# Mutating a nanobody against RRP46

The target is RRP46 from Polyphaga, a component of the RNA-processing exosome complex. The site combines helices, loops and a short stretch of strand, with acidic side chains beside hydrophobic ones. The binder is a 114-residue nanobody. Every structure and outcome here was predicted by computation, and none was measured.

Target sequence: MSKLKSSCKLGILSRPDGSVLFSQDETTVVAGVYGPVESKANKALVEKACVEAHFRPKSGLPGVKDRLNESIIRNVCEAAIATAMYPRTSVVVVIQEMQNNGQLISCALNAACLALLDSGIDMKCMFAAVTCFIHKDESLVFTPPINEDQVKAMFMFVFDSVEKSIIASHTDGSFSVEQYKDALSLCKEECANMFDFFKKSLTIK

Starting nanobody: QVQLVESGGGLVQAEGSLRLSCLVSGDDFDVFAVGWYRQAPGKQREFVARIKRNGKAYYADSVRGRFTISKDNSKKTLYLQMGSLQPEDTAVYYCRLPEAGGYWGQGTQVTVSS

This is the structural model for those sequences.
């Protein structure tokens, strides 16, 4: 049974080729995907698509954390898109933060996946991201603590849908090898629920 | 595990037409966008056309105006109507959807003679 509450509305923007309003618990983002479209001459790659990502914070200009999120999103999307099928084109993924109640990067990655699938671009695999936390009391949970002082460790994993292997990971804080293994196992189990949610959301009614 | 079976290829004279079919088994036809790809001898596989879940179609520049992609959801079948065929359209044509991983079916050979 999924431990995370997810909801989405696909195709909510008219100009992107794919889009989604995605919420995970109380974190909400909007994702849009443009392309494949002909690259500008200075960005064109001869044998594959050029993948770009832009992460827009709720307010203000992007900071260092936003640029890190942007890089993670770009790398994951580039790994999942069948880029060799679209030479000399660009695919642009835009994520707009709407509300952040923790788990922002995993919410953004899941939204990016849904928006890519909504756009109909060929993908090698789907991907799903899950974040969990170890609190000061050593409990391992999906719920971020209200006070950041209560966070001992944070784990974010991205899994592919085909081989269930790790595409990307990000960890922060202090943890043991056993805690890492427990976090990985917990996130992998929840990832399966996320893939089921994606397929249900995409099914035409 | 999805299975994709392409058919409808053959030998045709330039300016002729062919209709390709792709039967998709499993539940994924209703979930994902589906598309056509082709590979000419000695060349990299390339995108030809895709159709989204909502019916919107996209085409490579080389085939726009000559090819039409469509699908029949009740028959789980994807189609590619190819018109005004030219020798450079000679290739093996494949259908594909996301989650196929590295899998490519046998495809269907289209040969356009001058």
């Amino acid at each position: 049974m999924s431990k995370l509450k997810s909801s989405c509305k696909l195709g909510i923007l008219s100009r992107p080729d794919g889009s989604v309003l995605f919420s995970q618990d109380e974190t909400t983002v909007v994702a849009g995907v443009y392309g494949p479209v002909e690259s500008k001459a200075n960005k064109a790659l001869v044998e594959k698509a050029c993948v770009e990502a832009h992460f827009r914070p709720k307010s203000g200009l992007p900071g260092v954390k936003d640029r890190l999120n942007e890089s993670i999103i770009r790398n994951v999307c580039e790994a999942a898109i069948a880029t060799a099928m679209y030479p000399r084109t660009s695919v642009v993924v835009v994520i707009q933060e709407m509300q952040n109640n923790g788990q922002l990067i995993s919410c953004a990655l899941n939204a990016a996946c849904l928006a890519l699938l909504d756009s109909g671009i060929d993908m090698k695999c789907m991907f799903a991201a899950v974040t969990c936390f170890i609190h000061k009391d050593e409990s391992l949970v999906f719920t971020p603590p209200i006070n950041e002082d209560q966070v001992k460790a944070m784990f974010m994993f991205v899994f592919d849908s085909v081989e269930k292997s790790i595409i990307a990971s990000h960890t922060d804080g202090s943890f043991s090898v056993e805690q890492y293994k427990d976090a990985l196992s917990l996130c992998k189990e929840e990832c399966a629920n996320m893939f089921d949610f994606f397929k249900k959301s995409l099914t035409i009614k | 595990q999805v299975q994709l079976v392409e058919s409808g290829g053959g030998l045709v004279q330039a300016e002729g037409s062919l209709r390709l079919s792709c039967l998709v088994s499993g539940d994924d036809f209703d979930v994902f966008a589906v598309g056509w790809y082709r590979q000419a001898p000695g060349k990299q596989r390339e995108f030809v056309a895709r159709i989204k879940r909502n019916g919107k179609a996209y085409y490579a520049d080389s085939v726009r105006g000559r090819f039409t992609i469509s699908k029949d959801n009740s028959k789980k079948t994807l189609y590619l109507q190819m018109g005004s065929l030219q020798p450079e359209d000679t290739a093996v044509y494949y259908c594909r959807l996301p989650e196929a991983g590295g899998y490519w079916g046998q495809g269907t050979q289209v040969t356009v003679s001058s």

Numbering runs sequentially along each chain and follows no antibody scheme. In the starting model, CDR1 lay against target L117, M126, K199 and L202. CDR2 faced target D17 and D118, CDR3 reached target D122 and M126, and the framework met target M85 and Y86. All mutations were in the nanobody, each round building on the current lead, the best design up to then.

## Round 1: F32Y and Y58K

F32Y in CDR1 and Y58K in CDR2 together ranked better than the start and were carried forward. Y58 had hydrogen-bonded to target D17, whereas K58 formed a salt bridge with it and lay along target G35 and P36. Binder R50 and K52 also gained salt bridges, to target D17 and D118 respectively. F32 had touched target L117, M126, K199 and L202, but Y32 kept only L202. Better charge pairing is a plausible explanation, although neither mutation was tested alone.

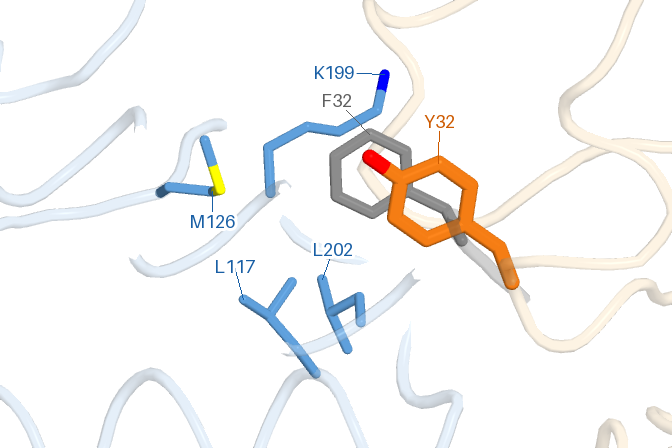
F32Y beside target L117, M126, K199 and L202, with the old side chain gray, the new one orange and target residues blue. Only one of the repeated predictions is pictured each time, with dashes for its possible hydrogen bonds; the text goes by what most predictions agree on, which may be fewer bonds.

## Round 2: A57T and A100P

The design with A57T in CDR2 and A100P in CDR3 ranked better and became the current lead. Neither alanine had made lasting contact with the target, nor did T57. P100 settled against target M123, C125 and M126, while binder E99 lost its contact with M126. Proline offers a nonpolar ring and stiffens a loop, but this pair could not show which mutation helped.

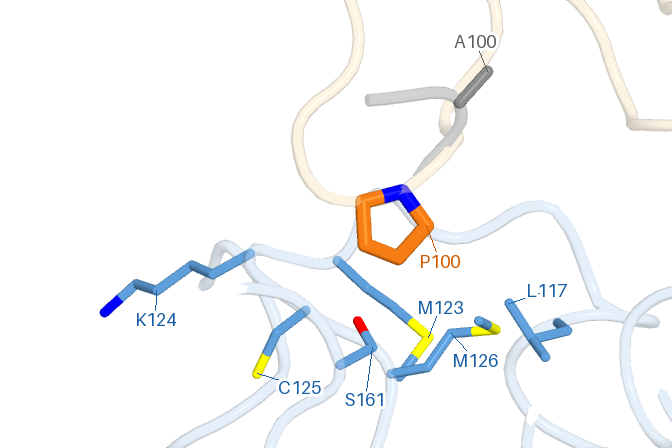
A100P near target M123, C125 and M126, with the old binder overlaid on the new pose.

## Round 3: R53L and P100S

Combining R53L in CDR2 with P100S ranked far worse, so the lead stayed. R53 had hydrogen-bonded to the backbone of target L202 and I204. Leucine, whose side chain cannot donate such bonds, simply rested against I204. The small, polar S100 gave up the proline's contacts, so either loss could have mattered.

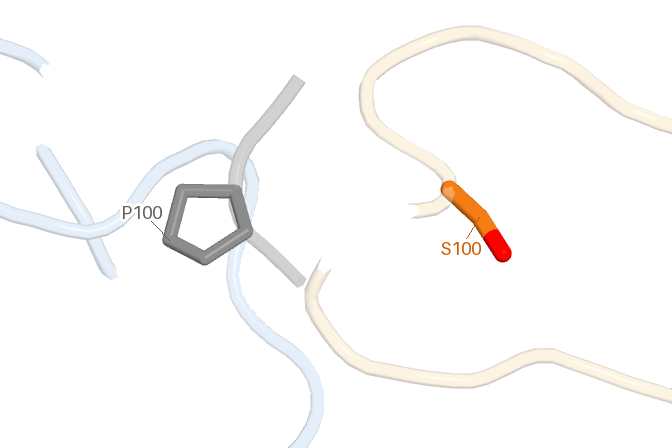
P100S, with the old binder overlaid on the new pose and no target residue near enough to draw.

## Round 4: K58G

K58G was predicted to weaken binding sharply and was dropped. Removing the side chain removed both the salt bridge to target D17 and the contact with target P36. As a single mutation, it showed that the lysine mattered to this lead, without separating its charge from its bulk.

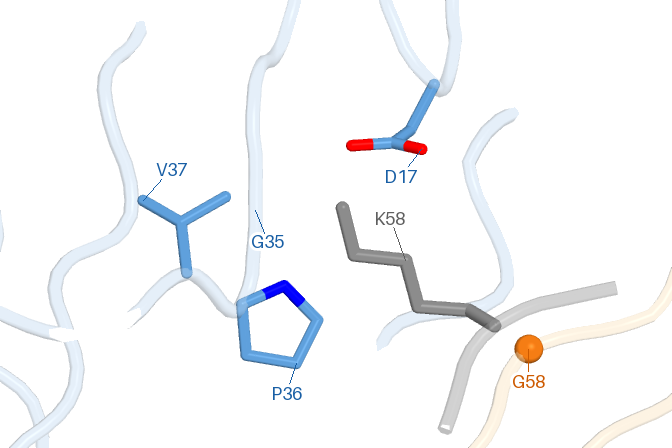
K58G beside target D17, G35, P36 and V37.

## Round 5: K58L

K58L also ranked far worse and was set aside. Leucine only grazed target P36 and offered target D17 no charge. Binder R50 lost its own salt bridge to D17, and binder F47 lost contact with P36. Hydrophobic bulk was apparently no substitute for lysine, which may also help position its neighbors.

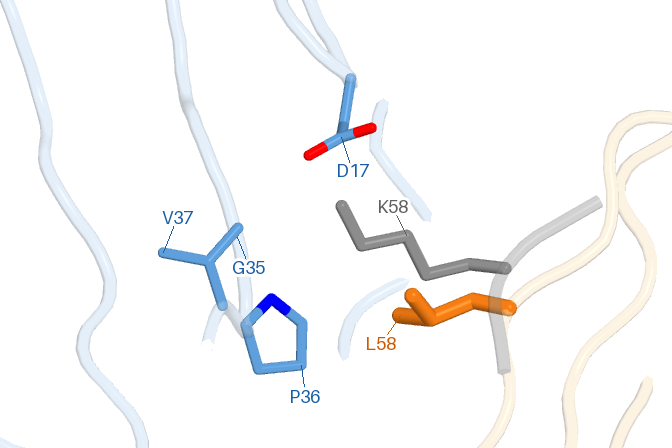
K58L beside target D17, G35, P36 and V37.

## Round 6: K58F and P100S

With K58F and P100S, the design ranked far worse and the lead held. The complex could not be modelled reliably, so no new contacts could be read. Phenylalanine cannot replace the salt bridge to target D17, but the simultaneous loss of proline left the cause uncertain.

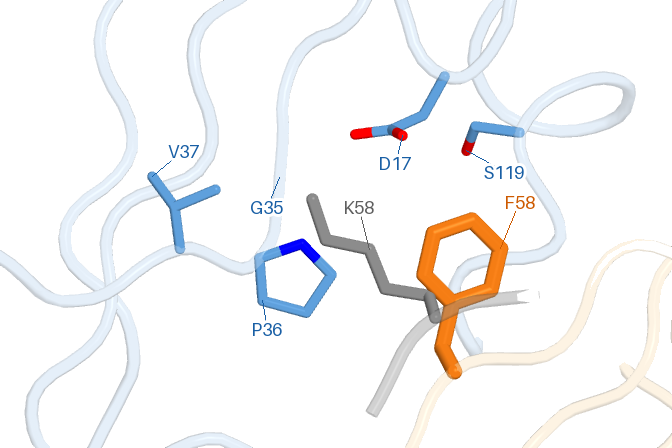
K58F with target D17, G35, P36, V37 and S119.

## Round 7: R53Y and R96T

R53Y together with R96T in CDR3 ranked worse and was not kept. Y53 exchanged arginine's backbone hydrogen bonds for one to target D118 and contacts with target L10 and L202. The short, neutral T96 hardly reached target D122, R96's salt-bridge partner. The nanobody also moved on the target, and framework Y37 lost its hydrogen bond to target Y86. New contacts evidently did not make up for those surrendered.

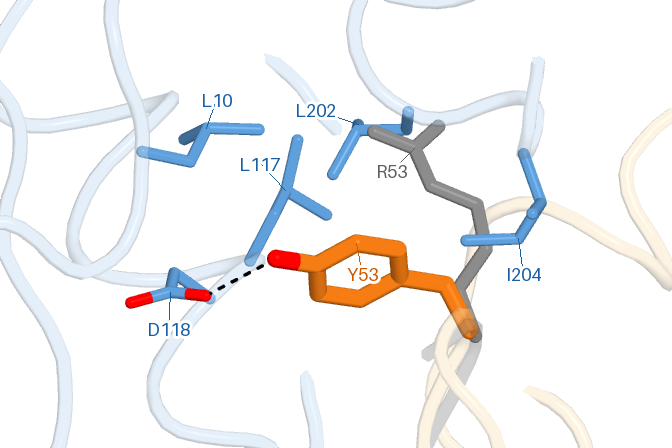
R53Y among target L10, L117, D118, L202 and I204, with the old binder overlaid on the new pose.

## Round 8: R50K and R96K

R50K in CDR2, paired with R96K, was predicted to weaken binding greatly and was discarded. K96 preserved the salt bridge to target D122. K50 kept a hydrogen bond to the backbone of target S119 but lost the bridge to target D17. Arginine's broad guanidinium group can span partners more readily than lysine's single amine. That suggests position 50 as the cause, though the pair did not prove it.

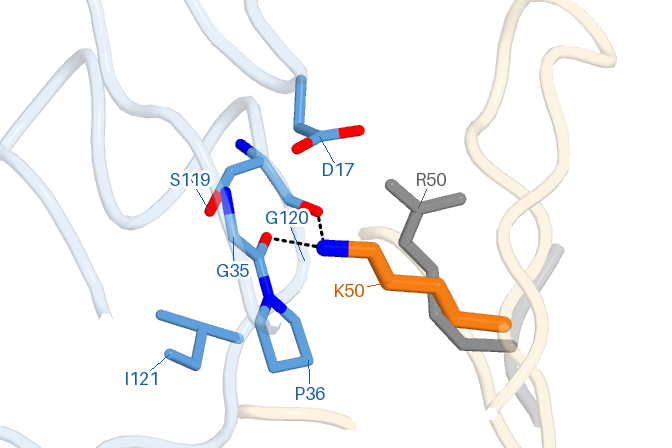
R50K near target D17, S119 and G120.

## Round 9: P98I

P98I in CDR3 ranked better and gave a new lead. Proline had touched target G120 and D122, while isoleucine touched only D122. Binder R96 kept its salt bridge to D122 but no longer lay as closely against it. The contacts do not explain the gain, which might reflect a loop freed from proline's backbone constraint.

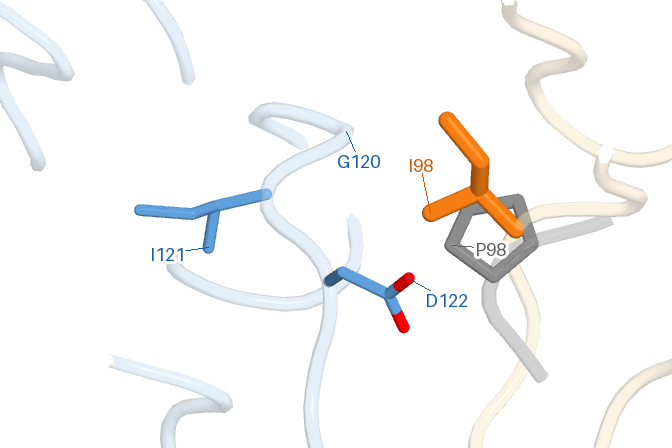
P98I beside target G120, I121 and D122.

## Round 10: K56H

K56H in CDR2 ranked about the same, and the lead kept its lysine. K56 had only brushed target S14, and histidine found no consistent partner. This position appeared to lie at the rim of the interface, where its charge mattered little.

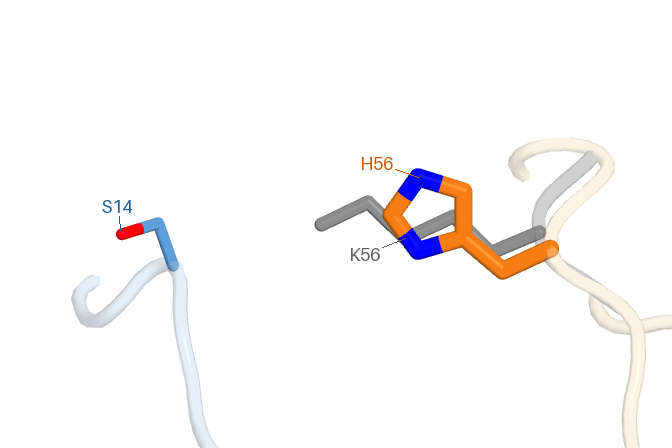
K56H near target S14.

## Round 11: K58Y and P100G

Pairing K58Y with P100G ranked worse, leaving the lead unchanged. The restored tyrosine hydrogen-bonded to target D17, but the salt bridges to D17 from binder positions 58 and 50 both disappeared. G100 traded proline's contacts with target L117, C125 and M126 for hydrogen bonds from its backbone to target M126 and S161. The result fitted a preference for lysine at 58, although glycine may have contributed.

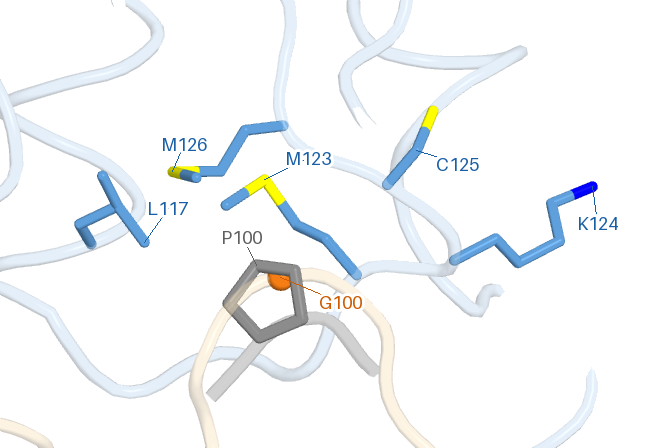
P100G beside target L117, C125 and M126.

## Round 12: R50F and R96L

R50F with R96L ranked far worse and was rejected. F50 lay against target S119 and G120, and L96 against target D122, but the arginines' salt bridges to target D17 and D122 were gone. Framework Y37 lost its hydrogen bond to D122 as well. Covering an acidic group without supplying a polar partner is generally costly, and probably was here.

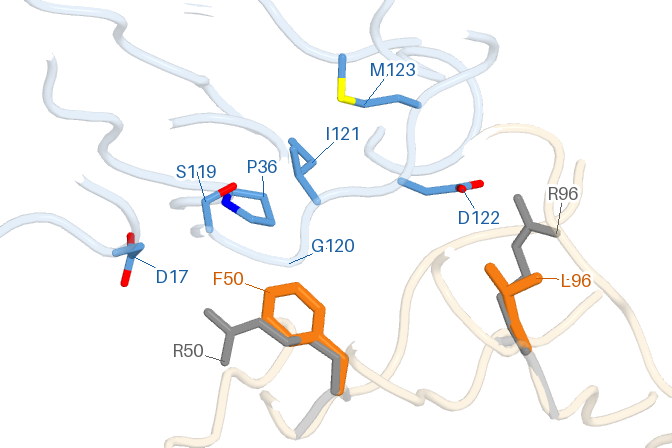
R50F and R96L near target D17, S119, G120 and D122.

## Round 13: R53G and P100M

The prediction for R53G plus P100M was much weaker binding, so neither was retained. G53 lost the hydrogen bonds to the backbone of target L202 and I204. M100 only skimmed target M123, S161 and V162 instead of filling proline's place. The binder adopted a different orientation, losing framework contacts with target P36 and Y86, and the two mutations' effects could not be separated.

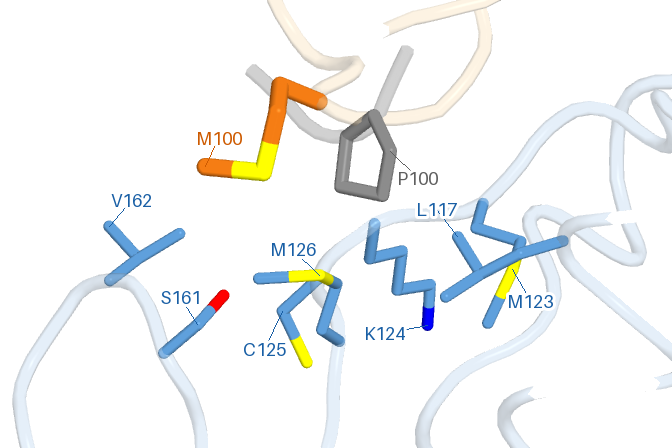
P100M near target M123, M126, S161 and V162.

## Round 14: Y32G and R96M

Y32G and R96M together ranked far worse and were not adopted. No trustworthy binding arrangement emerged. Y32 had made only slight contact with target L202 and T203, though glycine could have loosened CDR1. Methionine, being uncharged, could not reproduce the salt bridge to target D122. Either explanation remained possible.

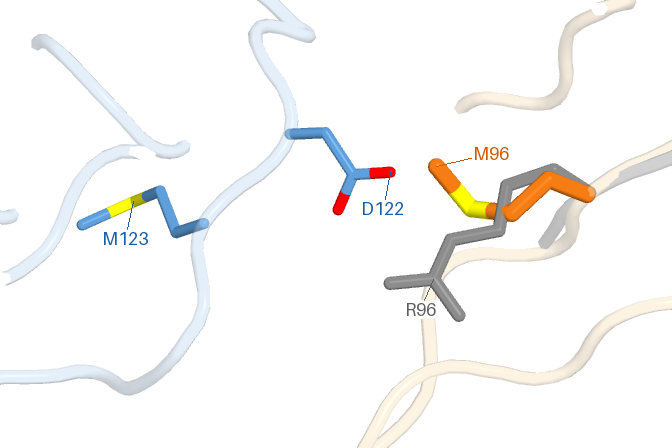
R96M near target D122 and M123, with the variant overlaid on the earlier design's pose.

## Round 15: I98K

I98K ranked worse, so isoleucine stayed. Lysine added a salt bridge to target D122 and hydrogen bonds to target Y86 and the backbone of target G120. However, framework Y37 lost close contact with D122, and framework F47 lost its backbone hydrogen bond to target M85. Since binder R96 already paired with D122, another positive charge may have disturbed more than it added.

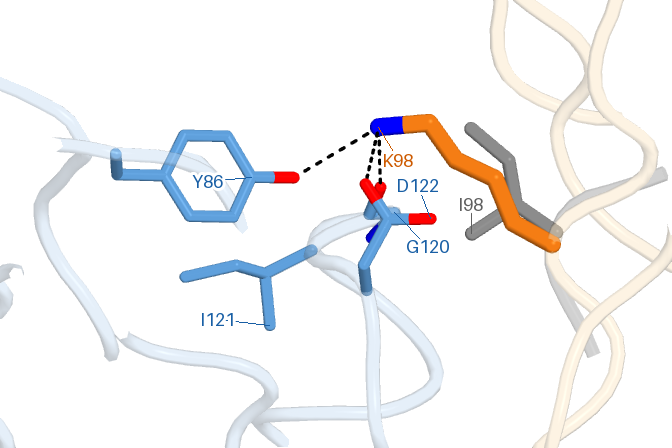
I98K among target Y86, G120, I121 and D122.

## Round 16: K52R and R53G

The adjacent CDR2 mutations K52R and R53G ranked far worse, and the lead stood. R52 reproduced lysine's salt bridge to target D118 and its hydrogen bonds to the backbone of target D17 and D118. G53 lost the bonds to target L202 and I204, and binder R50 lost its bridge to D17. This points toward the glycine, without clearing R52.

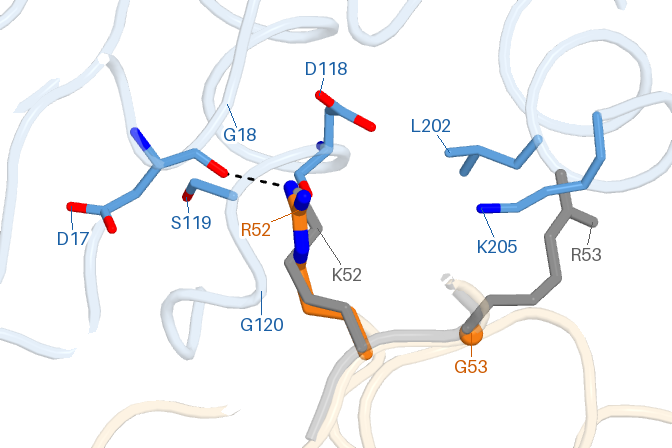
K52R and R53G near target D17, D118, L202 and K205.

## Round 17: P100A

P100A left the ranking about level, and proline was retained. Alanine still touched target M126 but lost target L117 and C125. Proline's extra contacts therefore seemed to add little in this lead, a reason not to credit A100P alone for the gain in round 2.

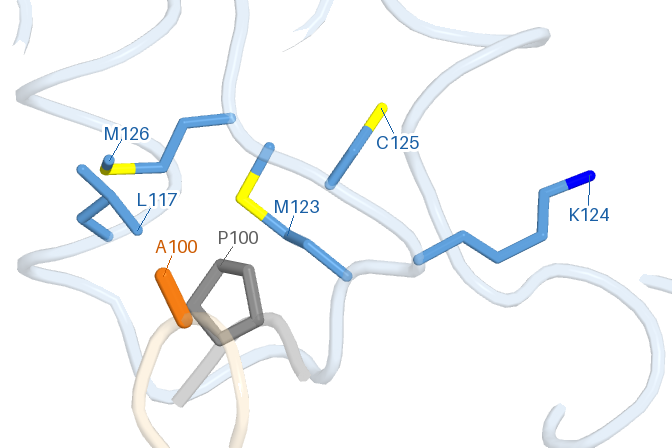
P100A beside target L117, C125 and M126.

## The final design

The best design was the lead from round 9, carrying F32Y, A57T, Y58K, P98I and A100P. It ranked far better than the start, and its interface was predicted with confidence.

Final nanobody: QVQLVESGGGLVQAEGSLRLSCLVSGDDFDVYAVGWYRQAPGKQREFVARIKRNGKTKYADSVRGRFTISKDNSKKTLYLQMGSLQPEDTAVYYCRLIEPGGYWGQGTQVTVSS

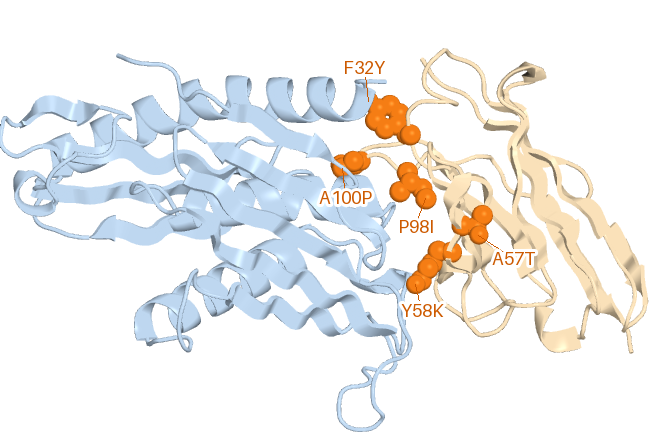
The final complex, with the target pale blue, the binder pale orange and side chains that differ from the start as orange spheres.

## What this target wants from a binder

The predictions favor positive side chains placed to meet the target's aspartates: binder R50 and K58 at D17, K52 at D118, and R96 at D122. They also favor R53, which reached the backbone of target L202 and I204. The evidence was clearest for K58, since the arginines and K52 were only changed in pairs.

In CDR3, the models favor isoleucine at 98 over proline or lysine, and a compact nonpolar residue at 100, either proline or alanine, against target M126. Framework Y37, F47 and W104 lay along target M85 and Y86 and were never mutated. Position 56 tolerated histidine.

The predictions argue against glycine or hydrophobic replacements for the contacting basic residues, against assuming lysine can stand in for arginine, and against adding a second positive charge at target D122.